Client: The target is Peptidase M22, a glycoprotease from Blattabacterium.

Target sequence: MSLILNLETSTKNCSVSIAKNGVCLTSVEECSKEYFHSKKLHTFIEYAIKISGIHIKDLKSICVSKGPGSYTSLRIGASTARGLCYALDIPLLSIDTLTIMSYKINIKKGVLISMIHAKSNFFYTSVFNESKEKLNPIQIIKLNDNFFKSLFSKYKKIYFIIGNILSSIDIDKKIFFYVVKNRFLYKNPSAIDMSLISYKEFRKKKFNNIERFIPFYL

Starting nanobody: QVQLQESGGGLVQAGGSLRLSCAASGNGYRINNPGWYRQAPGKEREFVAGIILGVITKYADSVKGRFTISRDNAKNTVYLQMNSLKPEDTAVYYCAVGLIRRGDIEDLSFYWGQGTQVTVSS

The predicted pose of the binder on its target:
Amino acid sequence: MSLILNLETSTKNCSVSIAKNGVCLTSVEECSKEYFHSKKLHTFIEYAIKISGIHIKDLKSICVSKGPGSYTSLRIGASTARGLCYALDIPLLSIDTLTIMSYKINIKKGVLISMIHAKSNFFYTSVFNESKEKLNPIQIIKLNDNFFKSLFSKYKKIYFIIGNILSSIDIDKKIFFYVVKNRFLYKNPSAIDMSLISYKEFRKKKFNNIERFIPFYL
Amino acid sequence: QVQLQESGGGLVQAGGSLRLSCAASGNGYRINNPGWYRQAPGKEREFVAGIILGVITKYADSVKGRFTISRDNAKNTVYLQMNSLKPEDTAVYYCAVGLIRRGDIEDLSFYWGQGTQVTVSS
């Protein structure tokens, strides 16, 4: 039996979940216009434990998003996860943000492009197959005509999931039509999406070193 | 089971205003990356306005400053507010939307509305 607390703090969506054997029991999340304080994350953890009816000592691991994403928010998530792992004497797991997003959607055939807005017209990007296997390491790409042409020359059927979009991004008319004509879904990552992944990683004993863990920076 | 309901077209005097609506009905479907297009007689269908990635709006140069696209996610509806209308705006206006069943991108289907006539008299 595995009870795992999942923390997703890479975007303005502050998200917490508790999963049992890879299935979400409860989640608490809020997406706001402002980045959250560490108190909000602790409050959400308390609510998730209370609503689920589990005892905090029954947790077998804490899983945290390691990024990419907001540096300040990722540090809050990492610090909270490390503190809980230390206090409860349980192992730490971490999942990159693009992998977390890939679990939000199942595809039967083709590739899924996970994307997180970085700044300006640049995005953190990874490509996943139908089995959620990462086909490329995380890359920073410029969202432009060449990006789309490269993908279309390589893959026949392409799905996009994209998060953390700021309204200030300037997308030219050609890119606009690429988005309209293709299968784009706008969603922020969520701790719910971590339920199955964290369970799989827990069973494989892919634990992080609690003392040396830092969020991924690109 | 999915239905698009376009409304708000009609005849209006130059300088007047109209508000077009395109509502999607159907259990669990949501509008994704909505847009408005128009086609005048004998001309190609052209882009008017769109919203992509939840927050990014784009307008054709010919309507910028006069038209405003907006959406109401609770009503699953997209709007085009058309102000300071000119005879050159006379066309059939089409809503173009993706519809996603909640959380399932493989069920994304792209729909054109049937069109609504807008006629601007001088």

Consultant: All structures and binding outcomes here are computer predictions, not measurements.

Client: What happens with asparagine in place of the binder's Ile51, tyrosine in place of Leu53 and phenylalanine in place of Lys58?

Consultant: This variant is expected to be a far weaker binder. Originally, Leu53 in CDR2 rests against the target's hydrophobic Ile162, Ile165, Val179 and Phe184, while Lys58 hydrogen-bonds to target Ile171's backbone. The variant cannot be placed reliably, so the cause is unclear.

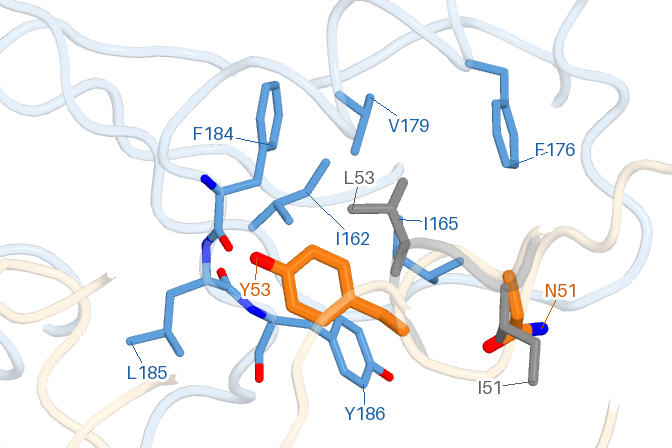
Tyrosine in place of Leu53 and asparagine in place of Ile51, overlaid on the earlier pose, with old side chains gray, new ones orange and target residues, including Phe176 and Phe184, blue. Dashes in these pictures mark polar contacts in a single prediction; the text goes by what most predictions agree on, which may be fewer bonds.

Client: And threonine in place of Ile100?

Consultant: Predicted binding is essentially unchanged, so the starting design stays. This CDR3 position gives up only a glancing touch on target Leu185.

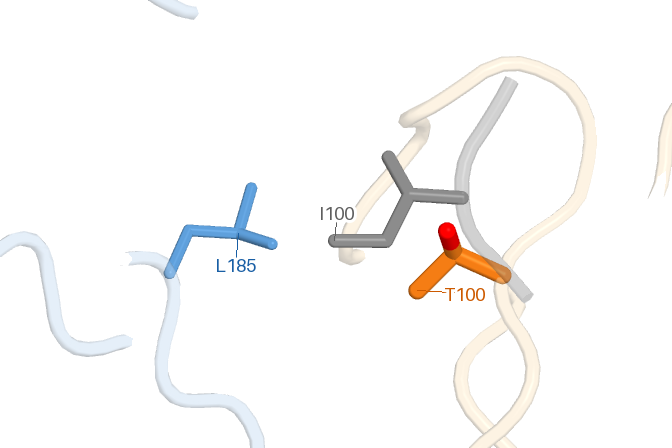
Threonine in place of Ile100, beside target Leu185.

Client: What about phenylalanine in place of Leu53 and valine in place of Lys58?

Consultant: The pair is predicted to boost binding, making this the best design so far. Phe53 keeps leucine's partners and adds target Leu143. Val58 loses the hydrogen bond but lies against target Ile171 and Phe176. Both plausibly suit this nonpolar surface, though neither can be credited alone.

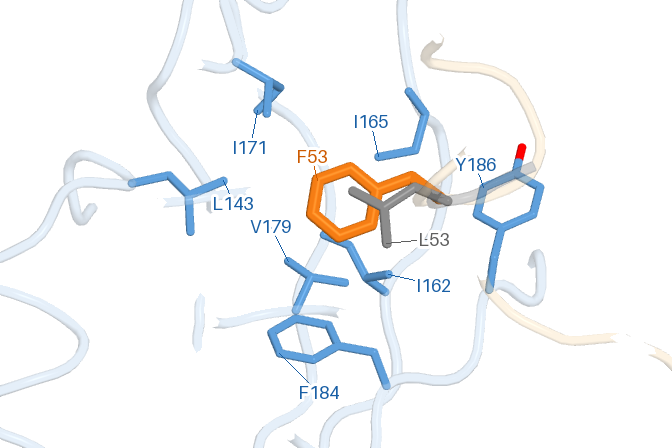
Phenylalanine in place of Leu53, among target Leu143, Ile162, Ile165, Val179 and Phe184.

Client: Serine in place of Arg30, with alanine in place of both Pro34 and Gly98?

Consultant: A stronger binder is expected, and all three swaps carry forward. Of these residues, only Ala34 even brushes the target, but binder Asn33 now meets target Val180, and Phe53 trades target Leu143 for Tyr186. The benefit may come through loop shape.

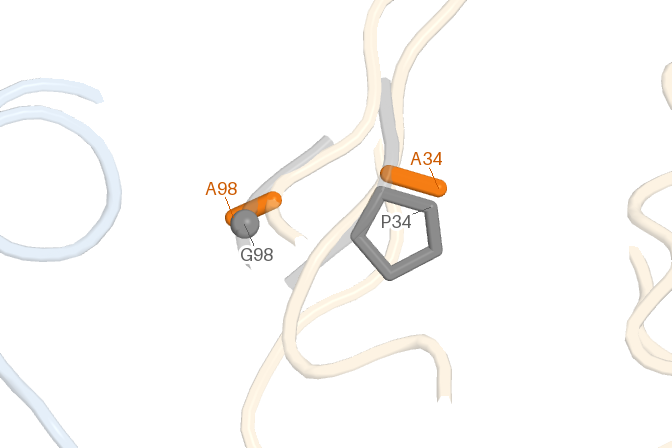
Alanine in place of both Pro34 and Gly98.

Client: How does glutamate in place of Ser109 fare?

Consultant: It is predicted to diminish binding and is dropped. Neither side chain holds a steady contact from this CDR3 position, and the shifts elsewhere offer no clear explanation.

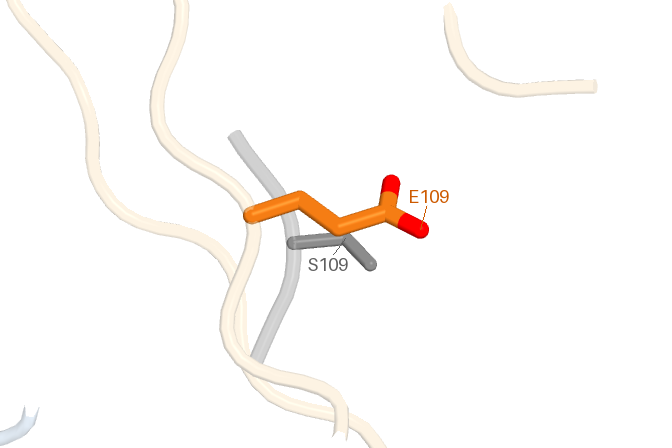
Glutamate in place of Ser109.

Client: What does threonine in place of Ile100 do on the best design so far?

Consultant: This time the variant is expected to be a weaker binder. Both residues only graze target Leu185, so the contacts don't explain it. A swap's effect can apparently depend on the surrounding sequence.

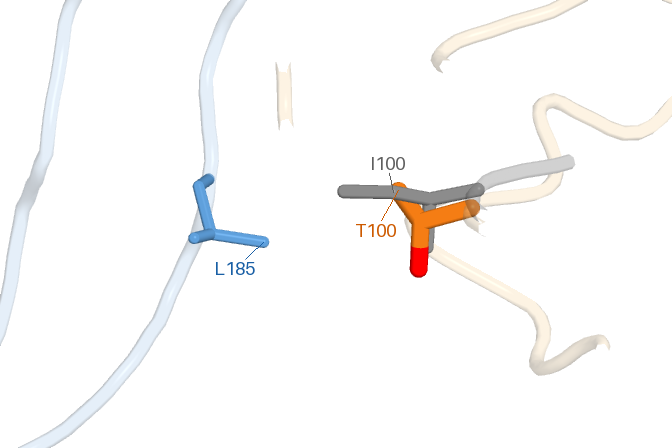
Threonine in place of Ile100, near target Leu185.

Client: And valine in place of the binder's Ile105?

Consultant: That is predicted to diminish binding. Valine still reaches the target's own Ile105, Tyr159 and Leu185, and keeps a backbone hydrogen bond to target Arg183. It loses packing against that arginine and target Phe184, suggesting that isoleucine's extra carbon is useful.

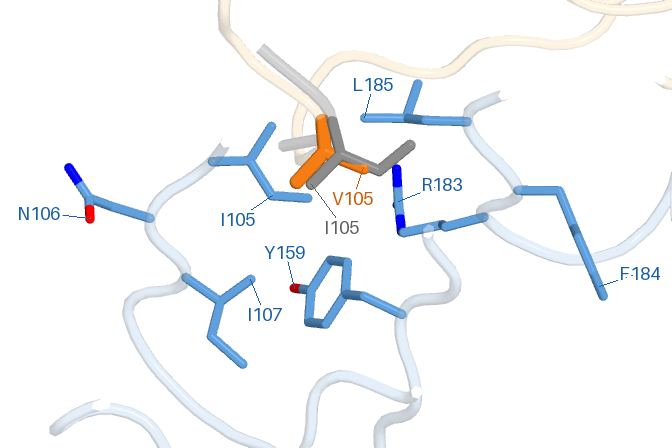
Valine in place of binder Ile105, with target Ile105, Tyr159, Arg183, Phe184 and Leu185.

Client: What about glycine in place of Val55?

Consultant: This variant is expected to be a stronger binder and becomes the best design so far. Neither residue steadily engages the target. Glycine's flexibility may let CDR2 settle differently: target Ile171, for instance, gains binder Ile52 as a partner and loses binder Ile56.

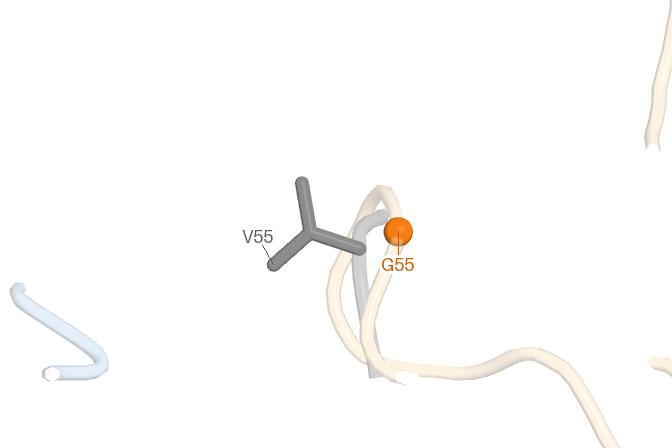
Glycine in place of Val55.

Client: Valine in place of Gly35, histidine in place of Phe53 and asparagine in place of Ala98?

Consultant: Together they are predicted to diminish binding sharply. Val35 gains packing against target Phe176 and Val180, but His53 keeps only target Tyr186 among phenylalanine's partners. A more polar ring probably suits that hydrophobic patch poorly, though the other swaps may contribute.

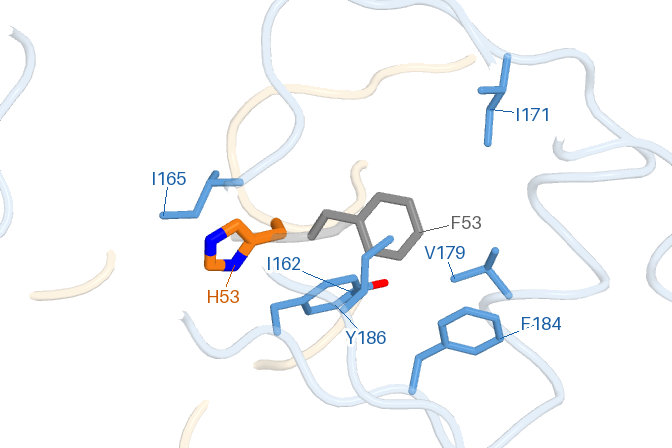
Histidine in place of Phe53, with target Ile162, Ile165, Val179, Phe184 and Tyr186.

Client: Suppose proline returns in place of Ala34, and glycine in place of Ala98?

Consultant: The expected result is a weaker binder, so the alanines stay. Their light touches on target Val180 vanish, and binder Phe53 loses target Tyr186. Since Ser30 is unchanged, the alanine pair appears to matter in its own right.

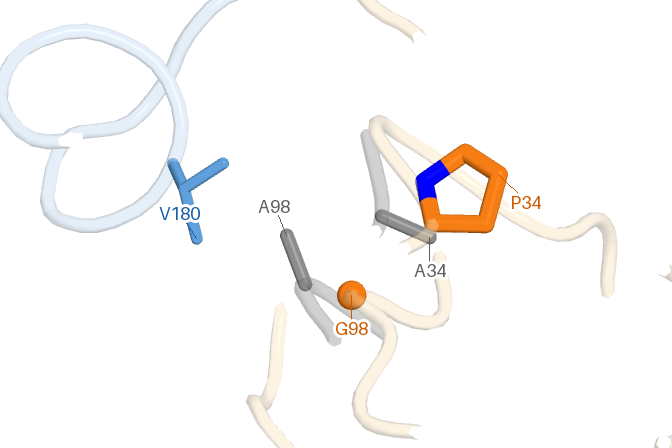
Proline in place of Ala34 and glycine in place of Ala98, near target Val180.

Client: How about leucine in place of Asn32, proline in place of Ala34 and arginine in place of Ile100?

Consultant: This combination is predicted to diminish binding. Leucine's side chain cannot make Asn32's hydrogen bond to the backbone of target Phe184. Arg100 bonds to that backbone instead, while Pro34 again loses touch with target Val180. Their separate effects are unresolved.

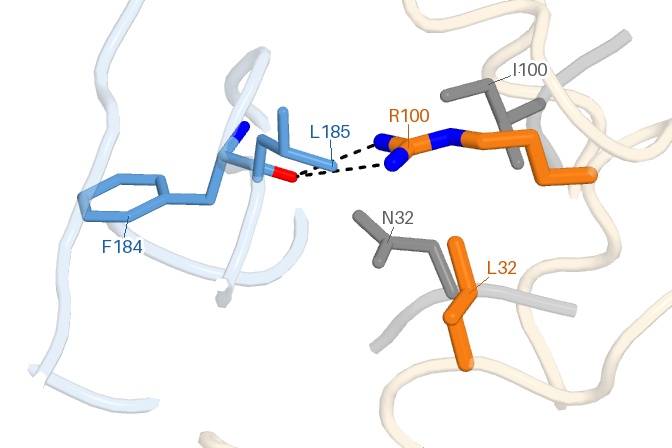
Arginine in place of Ile100 and leucine in place of Asn32, by target Phe184 and Leu185.

Client: Isoleucine in place of both Gly54 and Phe110?

Consultant: A much weaker binder is expected. Ile54 gains target Ile165 and Tyr186, but neighboring Phe53 loses that same Ile165, perhaps through crowding. Ile110 keeps target Val180 and loses Lys181, which the longer phenylalanine reaches.

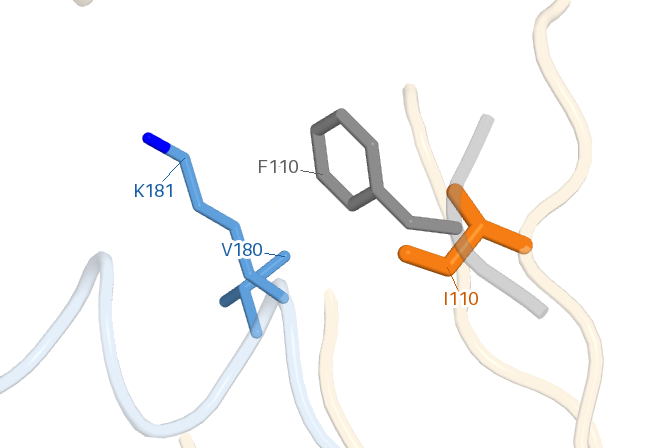
Isoleucine in place of Phe110, with target Val180 and Lys181.

Client: And isoleucine in place of Asn32, with valine in place of Phe53?

Consultant: These swaps are predicted to diminish binding greatly. No dependable bound structure emerges, so I can only infer that removing both a hydrogen-bonding side chain and the ring on the target's hydrophobic patch is costly.

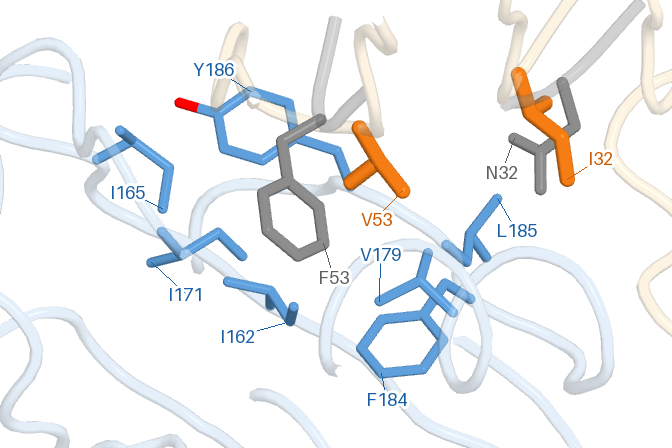
Valine in place of Phe53 and isoleucine in place of Asn32, with target Ile162, Val179 and Phe184.

Client: What of tyrosine in place of Asn33 and threonine in place of binder Ile105?

Consultant: That variant is expected to be a weaker binder. Tyr33 adds a hydrogen bond to target Val180's backbone but loses target Val179. Thr105 leaves the target's Ile105, Tyr159 and Arg183, merely skimming Lys104 and Asn106. As with valine, a smaller residue may fill this spot less well.

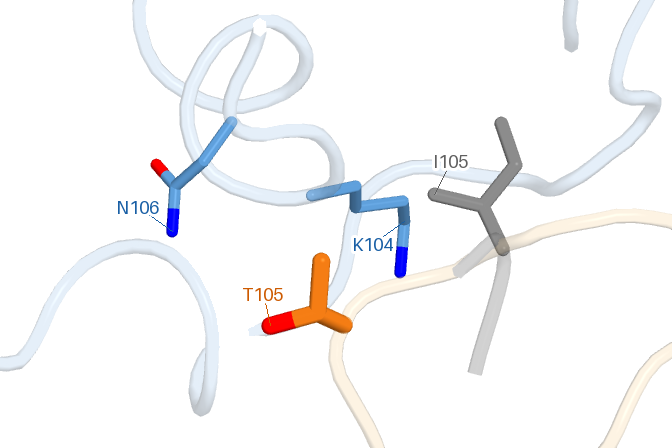
Threonine in place of binder Ile105, near target Lys104 and Asn106, with the old binder overlaid on the new pose.

Client: Leucine in place of Phe110?

Consultant: Binding is expected to stay about level, and Phe110 is retained. Leucine reaches both target Val180 and Lys181, so an aromatic ring seems unnecessary here.

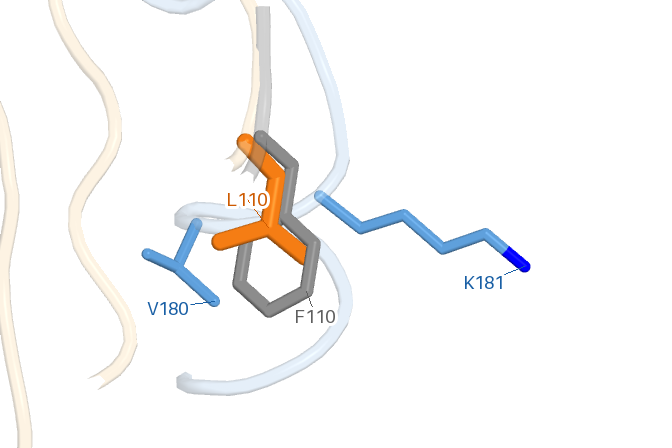
Leucine in place of Phe110, beside target Val180 and Lys181.

Client: What about asparagine in place of Gly50, serine in place of Ile51 and methionine in place of Ala98?

Consultant: The prediction is a far weaker binder, with no trustworthy placement on the target. The original residues only brush target Phe176 or Val180. Larger side chains at 50 and 98 might not fit, or losing Ile51 might unsettle the nanobody.

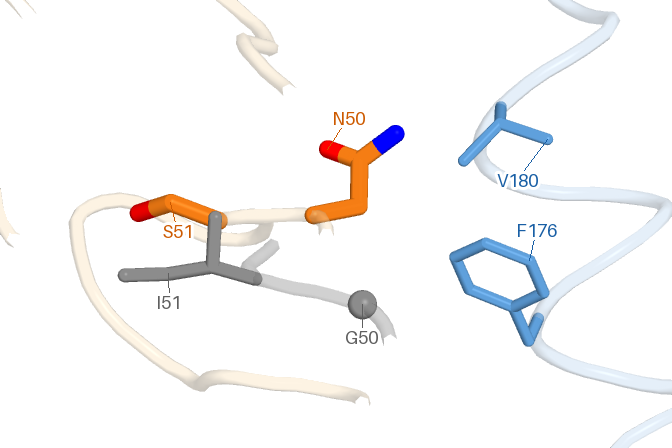
Asparagine in place of Gly50 and serine in place of Ile51, with target Phe176 and Val180.

Client: And leucine in place of Ile52, with glutamate in place of Phe110?

Consultant: This pair is predicted to diminish binding substantially. Leu52 keeps target Phe176 and Val179 but loses Ile171. Glu110 holds neither target Val180 nor Lys181, despite the lysine's opposite charge. That spot seems to prefer nonpolar packing, although either swap could drive the loss.

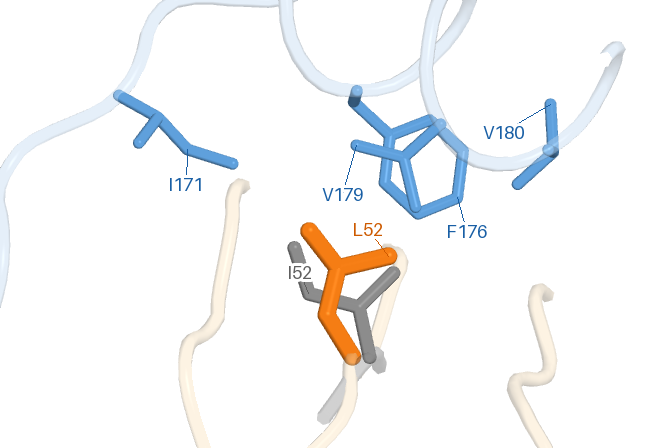
Leucine in place of Ile52, among target Ile171, Phe176, Val179 and Val180.

Client: Which design comes out best overall?

Consultant: The one carrying Ser30, Ala34, Phe53, Gly55, Val58 and Ala98, which is expected to be a far stronger binder than the start.

Its sequence: QVQLQESGGGLVQAGGSLRLSCAASGNGYSINNAGWYRQAPGKEREFVAGIIFGGITVYADSVKGRFTISRDNAKNTVYLQMNSLKPEDTAVYYCAVALIRRGDIEDLSFYWGQGTQVTVSS

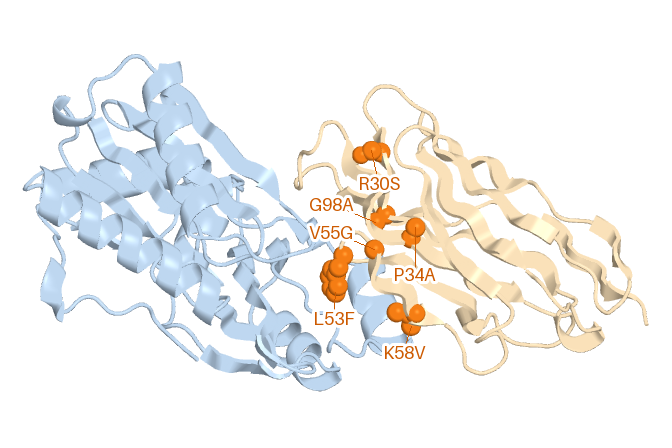
The final complex, with the target pale blue, the binder pale orange and side chains that differ from the start as orange spheres.

Client: So what does this target want from a binder?

Consultant: The predictions favor broad hydrophobic coverage. In CDR2, that means phenylalanine at 53 against target Ile162, Ile165, Val179, Phe184 and Tyr186, supported by aliphatic Ile52, Ile56 and Val58. The framework's aromatic Tyr37 and Phe47 cover target Phe176. In CDR3, they favor isoleucine at 105, and phenylalanine or leucine at 110.

Modelled polar contacts complete the interface: binder Asn32 bonds to target Phe184's backbone, and binder Glu106 to target Tyr159 and Lys108's backbone. Target Arg183 forms a salt bridge with that glutamate and a hydrogen bond with binder Leu108's backbone.

The predictions also favor glycine at 55 and the alanine pair at 34 and 98, despite little direct contact. They argue against shrinking binder Ile105, and against threonine at 100 or glutamate at 109. Less certainly, because these swaps come in combinations, they disfavor small or polar residues at 53, nonpolar ones at 32, bulk at 50, 54 or 98, and negative charge at 110.